# A nanobody against bacterial 6-phosphogluconolactonase

This site on bacterial 6-phosphogluconolactonase mixes exposed nonpolar side chains with arginines, acidic residues and open stretches of backbone. A binder has to cover the nonpolar surface while giving the neighbouring polar groups either a partner or access to water.

Target sequence: MTCRVQVSDTTEEAVRQAAEAIVRILRDAIEERGWASLALAGGRTPRPLYLQLAQSPYRTAVQWGWIEWFWSDERPVPPDHPDSNYRLAVETLFSRITPPASRIHRLLTELDPREAARLYEATIRRVFGVDPPGIPRFDLILLGMGADGHIASLFPGTAALEEQQRLVVANEVPQLQATRLTFTPPLLRAARAILVLVTGEEKAPAVRDALEGPMDPKRHPAHLLRQVDGQVLWILDRAAASQLISHRESCGSSQPNADLA

Starting nanobody: QVQLVESGGGVVQPGRSLRLSCAASGFNFGISHMGWYRQAPGKQRELVAYIQYFEGTTRYADSVKGRFTISRDNSKNTMYLQMNSLKPEDTAVYYCARPSYAPGEPNYWGQGTQVTVSS

In silico complex, binder last:
């Protein structure tokens, strides 16, 4: 397990560094394992990243037809809804790189959320060829982080934080008065690589807590990333990193915490 | 114990054909994605062809597309690589592999079979 922190002077440079890392990780996975699994995120931060990946030199830097595409979380809205993470990817990325439709695995949000989560888990297991009790290992999961420290749709105090067996759940999020479809802690922990892109000063307190605070994933969900088996790369702009006490290029956790309450 | 055993390599003239076989044992071949890799002298190992366990989806390196065909027979736990229109640049040791897709599971590789294309 390795954990690295990269701070760029600007948001634009942070996005460029994220694109470089994504290309390298996906190319390595394809060369090593014959295909690559990629879970996308939604929200404001990944939009410029997807636009960047869709342009030169990145558009031609990856064999995009060898990617199996997933999402780490989704809003339970139609796929053409403005809030859909799937729609974001179609508008900013897929329209330009044109991956095969059979390789794009969206959450079926037209169904009851619990059924959608169950079917998505089955799809993940089929694509990876991994039956229970095994946990499929994504080559790359892209994440942002909220000002409250949430990752994917694992919000503070919500039940999905305690999930130990399912790969995907419908999570009730009282803070939003909504249900969210989300990857779970076991699936995140198994990943070969997680890239966390966080920009903006409003995120700075959460970034400091995520990297330097005492382990408490129930209150600070990004702490789950300290338990990832593979590599975690935090890519920050200067504003998001502005409250870090040590200007480090590696995660300075004083101890890994194997016991979670 | 896991075993992957390649066979069918040899020395051939350009334009000729070879068929490689990979006999698998010690794991559930029927639900495993499989690949053929090759390593030429002084070069890094590269993926040649890949086959998924479900739907039979196949993928090929650009350098072999249209000339090589990967297939599998799950009843015999065997994967194949049909290599047509061989070129000198296809000279390499060819490896059968089952990459890992879960934590704690190693990649499995065969010992390799030599293919030499020369006049």
């Amino acid at each position: 397990m390795t954990c690295r922190v990269q701070v760029s002077d600007t948001t634009e440079e942070a996005v460029r560094q994220a694109a470089e890392a994504i290309v390298r990780i996906l190319r390595d996975a394809i060369e090593e394992r014959g295909w690559a699994s990629l879970a996308l995120a939604g929200g404001r931060t990944p939009r410029p990243l997807y636009l960047q990946l869709a342009q030169s030199p990145y558009r031609t830097a990856v064999q995009w037809g060898w990617i199996e595409w997933f999402w780490s979380d989704e809003r339970p809205v139609p796929p053409d809804h403005p809030d859909s993470n799937y729609r974001l990817a179609v508008e900013t990325l897929f329209s330009r790189i044109t991956p095969p439709a059979s390789r794009i695995h969206r959450l079926l949000t037209e169904l009851d959320p619990r059924e959608a989560a169950r079917l998505y888990e089955a799809t993940i297991r089929r694509v990876f060829g991994v039956d229970p009790p095994g946990i499929p290992r994504f080559d790359l999961i892209l994440l942002g982080m909220g000002a409250d420290g949430h990752i994917a749709s694992l919000f503070p105090g919500t039940a999905a934080l305690e999930e130990q067996q399912r790969l995907v759940v419908a999570n009730e999020v009282p803070q939003l008065q909504a249900t969210r479809l989300t990857f779970t802690p076991p699936l995140l922990r198994a990943a070969r690589a997680i890239l966390v892109l966080v920009t903006g000063e409003e995120k700075a307190p959460a970034v400091r807590d995520a990297l330097e605070g005492p382990m408490d994933p129930k209150r600070h969900p990004a702490h789950l990333l300290r338990q990832v088996d593979g590599q975690v790369l935090w890519i920050l702009d200067r504003a998001a990193a502005s409250q870090l006490i040590s200007h480090r290029e590696s995660c300075g956790s004083s101890q890994p915490n194997a016991d979670l309450a | 114990q896991v075993q992957l055993v390649e066979s069918g390599g040899g020395v051939v003239q350009p334009g000729r054909s070879l068929r490689l076989s990979c006999a698998a044992s010690g794991f559930n071949f029927g639900i495993s994605h499989m690949g053929w890799y090759r390593q030429a002298p002084g070069k890094q190992r590269e993926l040649v062809a890949y086959i998924q366990y479900f739907e039979g989806t196949t993928r090929y390196a650009d350098s072999v597309k249209g000339r090589f065909t990967i297939s599998r027979d799950n009843s015999k736990n065997t994967m194949y690589l049909q290599m047509n229109s061989l070129k000198p640049e296809d000279t390499a040791v060819y490896y059968c592999a089952r990459p890992s897709y879960a934590p704690g599971e190693p990649n499995y590789w065969g010992q390799g079979t030599q293919v030499t294309v020369s006049s």

All structures and outcomes here are model predictions, and experiments might show something different. Each variant is built on and compared with the template, the best design so far. Numbering is sequential along each chain, and residues belong to the binder unless marked as the target's.

## The CDR loops along the target backbone

The sequence containing Y53N and S100G is predicted to bind more loosely than the starting template. In CDR2, Y53 hydrogen-bonds to the backbone of target R126 and rests against target G129, while in CDR3 the S100 backbone bonds to target R192. The variant cannot be placed reliably. A lost ring or a more flexible loop could be responsible, but the two effects cannot be separated.

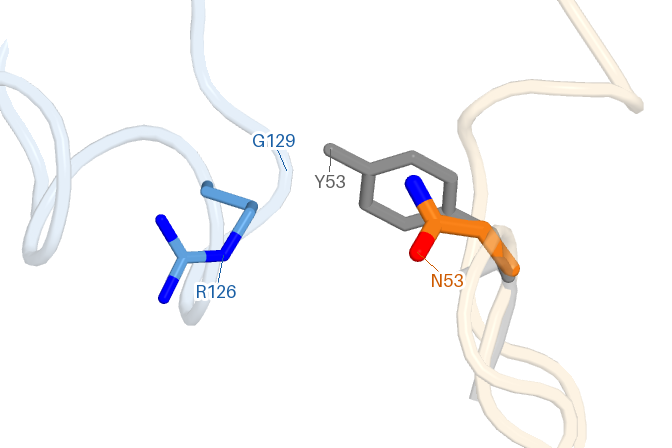
Y53N is laid onto the template's pose near target R126 and G129, with the old side chain gray, the new one orange and target residues blue. Here and below, any dashes link polar atoms that lie close in one sampled model; the text goes by what most predictions agree on, which may be fewer bonds.

I31T in CDR1 moves predicted binding up from the template. Isoleucine grazes target G129 and D131, and threonine grazes only the glycine. A small polar group may suit this marginal position, though no new bond explains the gain. I31T is carried forward.

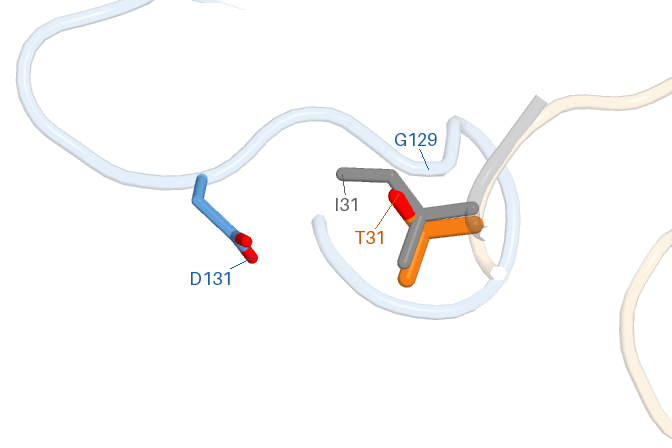
I31T is shown with target G129 and D131.

According to the prediction, the Y101R variant binds worse than the template. In CDR3, Y101 lies against target W35 and hydrogen-bonds to it and to the backbone of target R33. Arginine keeps a backbone-to-backbone bond with target R137 but shifts to target V130 and the backbone of target G129. In this setting, the new contacts apparently do not repay those lost.

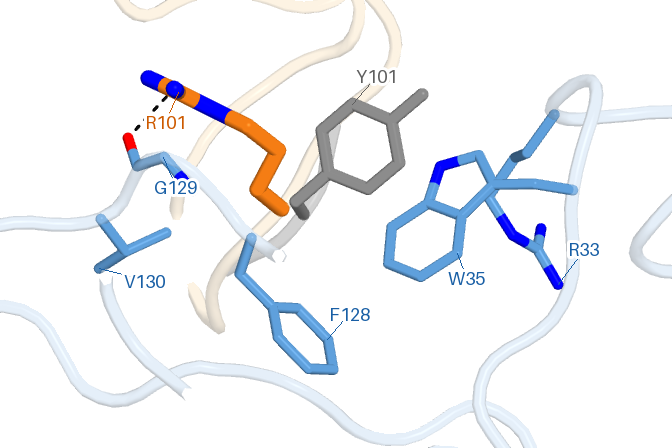
Y101R is shown with target R33, W35, G129 and V130.

T31V against the template: the predicted advantage goes to the template. Both side chains only brush target G129, so the contacts do not explain the difference. Valine has a methyl where threonine has a hydroxyl, which suggests that polarity matters more than size here.

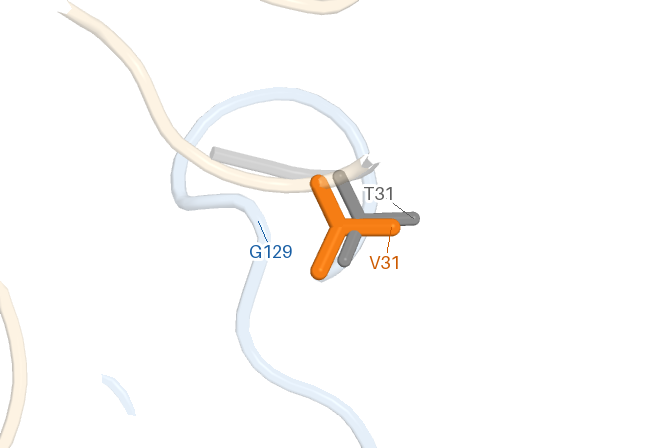
T31V is shown beside target G129.

## CDR3 near target W35 and R192

For Y101A versus the template, modelled binding is far weaker. Alanine removes the ring and hydroxyl that engage target W35 and R33, and no dependable pose emerges. A methyl group is probably too small to fill this space.

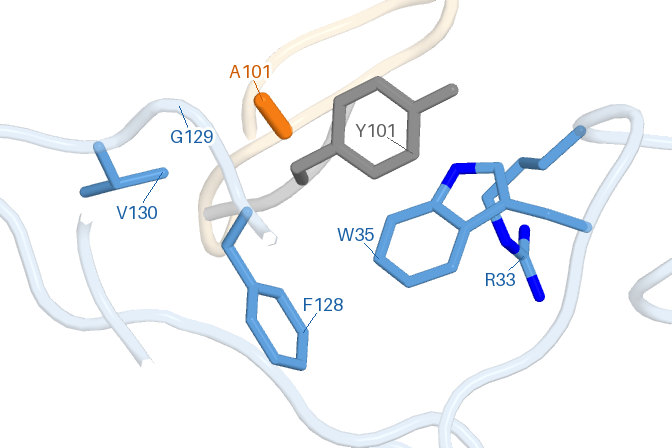
Y101A is shown with target R33, W35 and F128.

The sequence containing Y101N is predicted to bind far more loosely than the template, and its placement is uncertain. Asparagine can form hydrogen bonds, but it likely lacks the reach and surface that tyrosine brings to target W35.

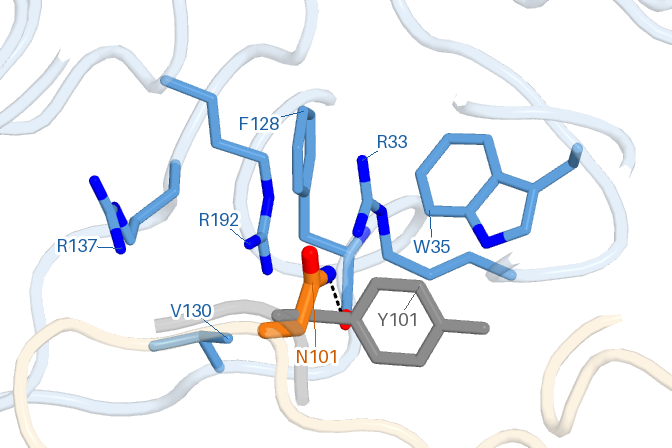
Y101N is shown with target R33, W35 and R137.

S100N on the binder brings computed binding down from the template. The backbone bond to target R192 survives, and Y101 gains packing against target R33. The larger side chain finds no partner of its own, but nothing in the contacts clearly accounts for the loss.

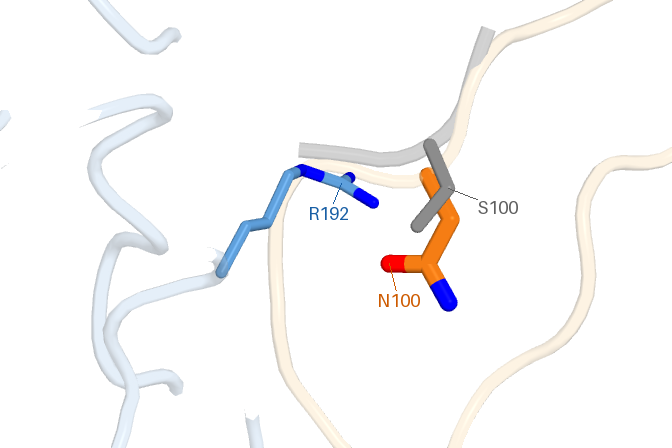
S100N is shown beside target R192.

## CDR2 and CDR3 around target W35, E68 and R103

According to the prediction, the Q52L variant binds worse than the template. In CDR2, Q52 hydrogen-bonds to target E68 and R103, whereas leucine leans on target W35. Y50 trades its hydrogen bond with target W35 for one to the backbone of target R33, and Y101 loses its own bond to that backbone. Nonpolar contact seems a poor exchange for this polar network.

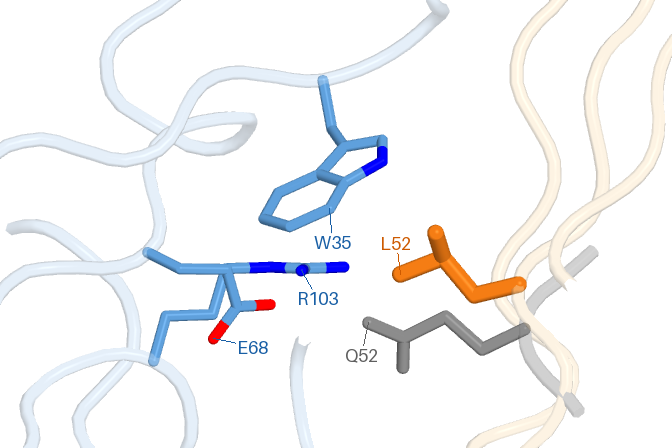
Q52L is shown with target W35, E68 and R103.

Y101F against the template is roughly a tie in predicted binding. Phenylalanine gives up the hydroxyl's hydrogen bonds, but sits against target R33 and W35 and keeps the backbone bond to target R137. Tyrosine's contribution therefore appears to come mostly from packing. The template keeps Y101.

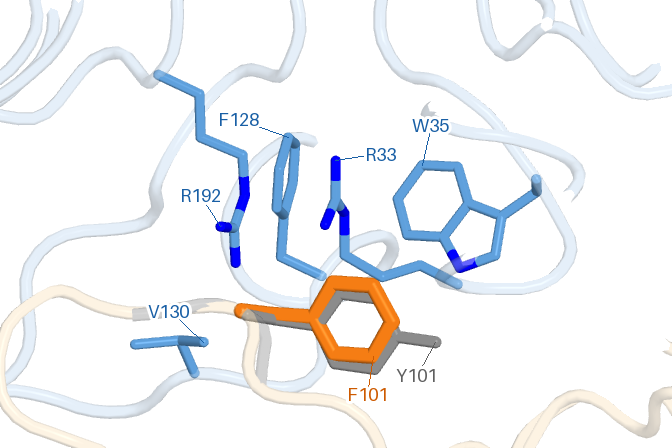
Y101F is shown with target R33, W35 and F128.

For Y53E versus the template, expected binding is far weaker. Y53 covers target R126 and G129 and bonds to the arginine's backbone, while the glutamate variant has no trustworthy pose. An acid might seem a natural partner for arginine, but this spot probably depends on the ring's fit more than on charge.

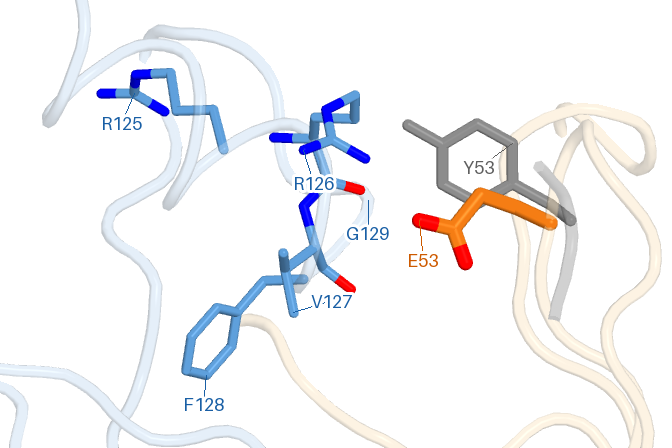
Y53E is laid onto the template's pose beside target R125 through G129.

The sequence containing Q52N is predicted to bind far more loosely than the template. Asparagine keeps the amide but is one carbon shorter, so it may fall short of target E68 and R103, which this template seems to rely on Q52 to engage. With no reliable pose, that remains an inference.

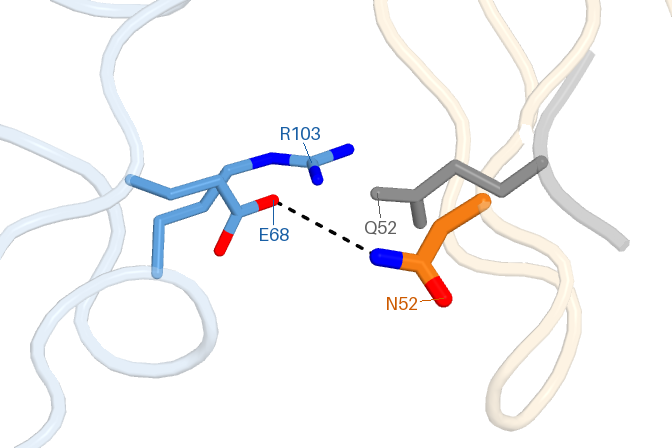
Q52N is shown with target E68 and R103.

E55D in CDR2 moves modelled binding up from the template. Glutamate has no lasting contact with the target, whereas aspartate forms a salt bridge with target R103. The shorter side chain plausibly holds the same charge in a better place. E55D joins the template.

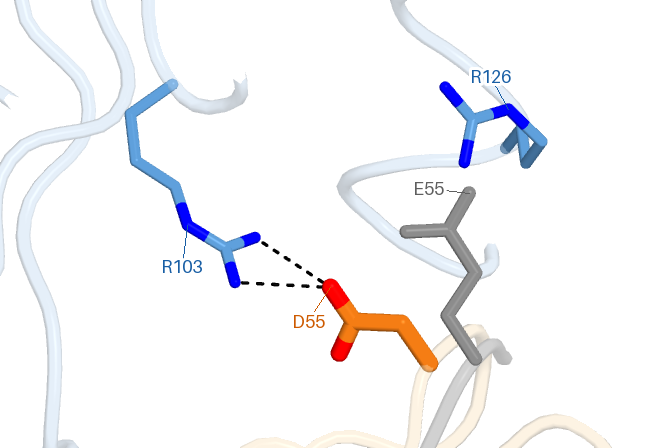
E55D is shown with target R103 and R126.

According to the prediction, the variant with Y101R and P103A binds far better than the template. R101 lies along target R33, W35 and F128, keeps the bonds to the backbones of target R33 and R137, and adds a salt bridge with target D139, although it comes close to the like charge of target R33. A103 retains proline's contact with target R137, loses that with target A190, and gains a backbone-to-backbone bond with target I135.

Unlike proline, alanine has a backbone NH to donate, and it may also let the loop seat arginine differently. Y101R alone does worse on an earlier template and P103A is not tested alone, so the credit belongs to the pair. Both are carried forward.

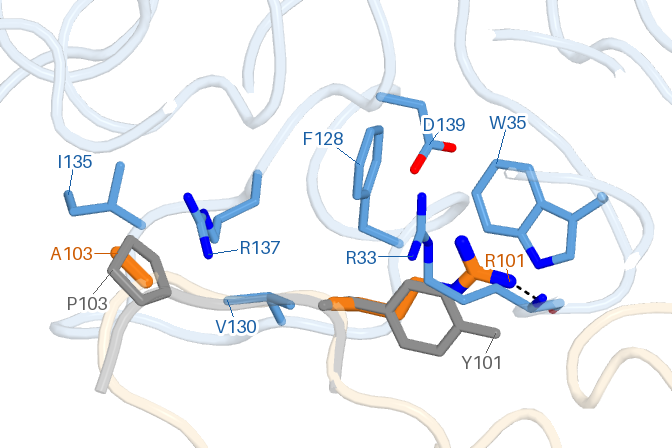
Y101R and P103A are shown with target R33, W35, I135, R137 and D139.

F54R with P99I against the template: the template has a large predicted advantage. F54 in CDR2 rests on target V127, and P99 in CDR3 on target R33. The variant gives no credible pose. Losing proline's rigidity could disturb CDR3, but this comparison cannot separate that from the new charge at position 54.

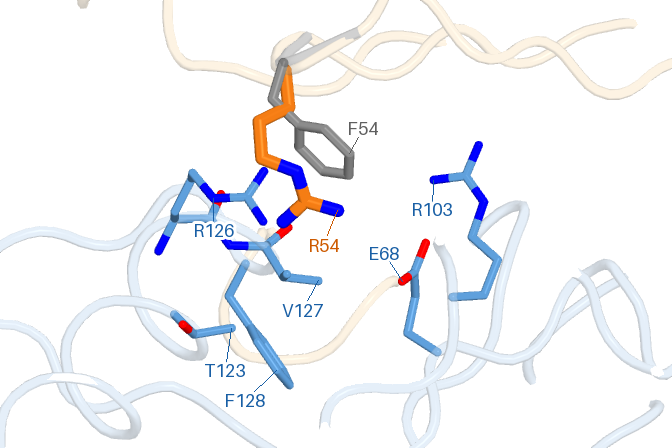
F54R is laid onto the template's pose near target E68, R103, R126 and V127.

For Q52N with F54R versus the template, computed binding is tighter. R54 keeps phenylalanine's contact with target V127, adds packing against target R126 and forms a salt bridge with target E68, despite the nearby positive charge of target R103. N52 only skims glutamine's former partners. Elsewhere, Y50 loses its hydrogen bond to target W35, and R101 leaves the backbone and like charge of target R33 for target V130 and the backbone of target G129.

Each change appears earlier in a much poorer variant. Here, the shorter N52 may make room for R54 to take over target E68, while D55 already engages target R103. Both changes enter the template.

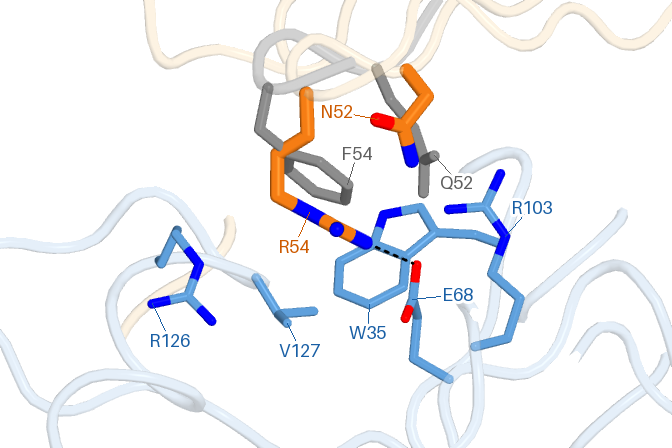
F54R and Q52N are shown with target E68, R103, R126 and V127.

The sequence containing S100D is predicted to bind more loosely than the template. Aspartate keeps the backbone bond to target R192 and adds salt bridges with target R137 and R192, while R54 ends up near the like charge of target R126. That repulsion, or the cost of stripping water from the acid, may outweigh the new pairs, but the contacts do not settle it.

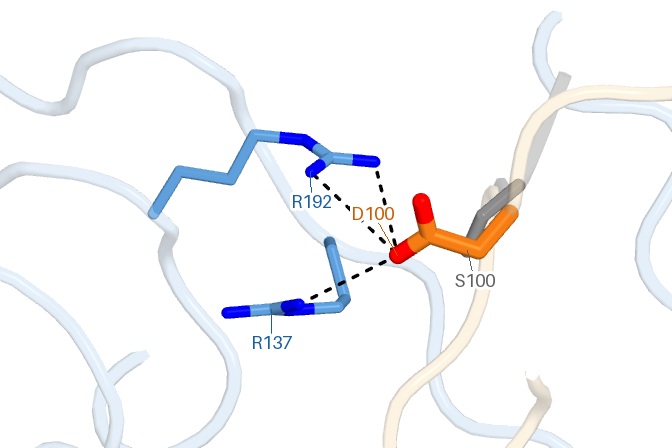
S100D is shown with target R137 and R192.

## The whole interface

The best design carries I31T, Q52N, F54R, E55D, Y101R and P103A. It is predicted to bind far better than the start, with a confidently modelled interface.

Final sequence: QVQLVESGGGVVQPGRSLRLSCAASGFNFGTSHMGWYRQAPGKQRELVAYINYRDGTTRYADSVKGRFTISRDNSKNTMYLQMNSLKPEDTAVYYCARPSRAAGEPNYWGQGTQVTVSS

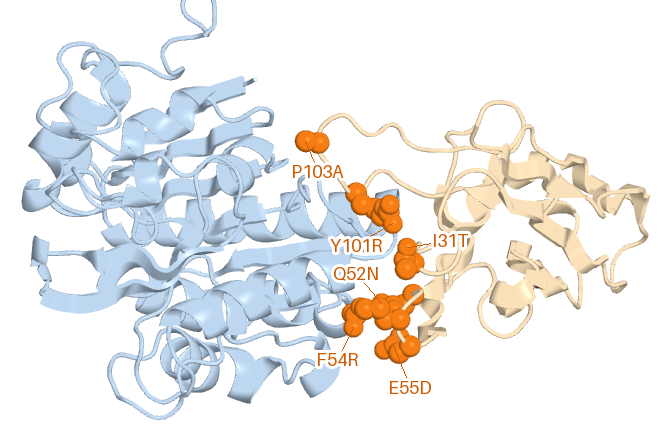
The final complex is shown with the target pale blue, the binder pale orange and side chains that differ from the start as orange spheres.

The predictions favor a binder that covers target W35 with H33 and Y50 and hydrogen-bonds to the target's backbone through H33, framework Y37, Y53 and CDR3. In CDR2 they favor tyrosine at 53, aspartate at 55 facing target R103, and a polar partner for target E68, either glutamine at 52 or, better, arginine at 54 paired with asparagine at 52. Position 101 calls for a large side chain, either an aromatic ring or, better, arginine together with alanine at 103. Threonine is preferred at 31 and serine at 100.

The predictions disfavor short side chains at 101, glutamate at 53, leucine at 52, and asparagine or aspartate at 100. They also argue against splitting the paired changes, or adding an acid merely because a target arginine is close.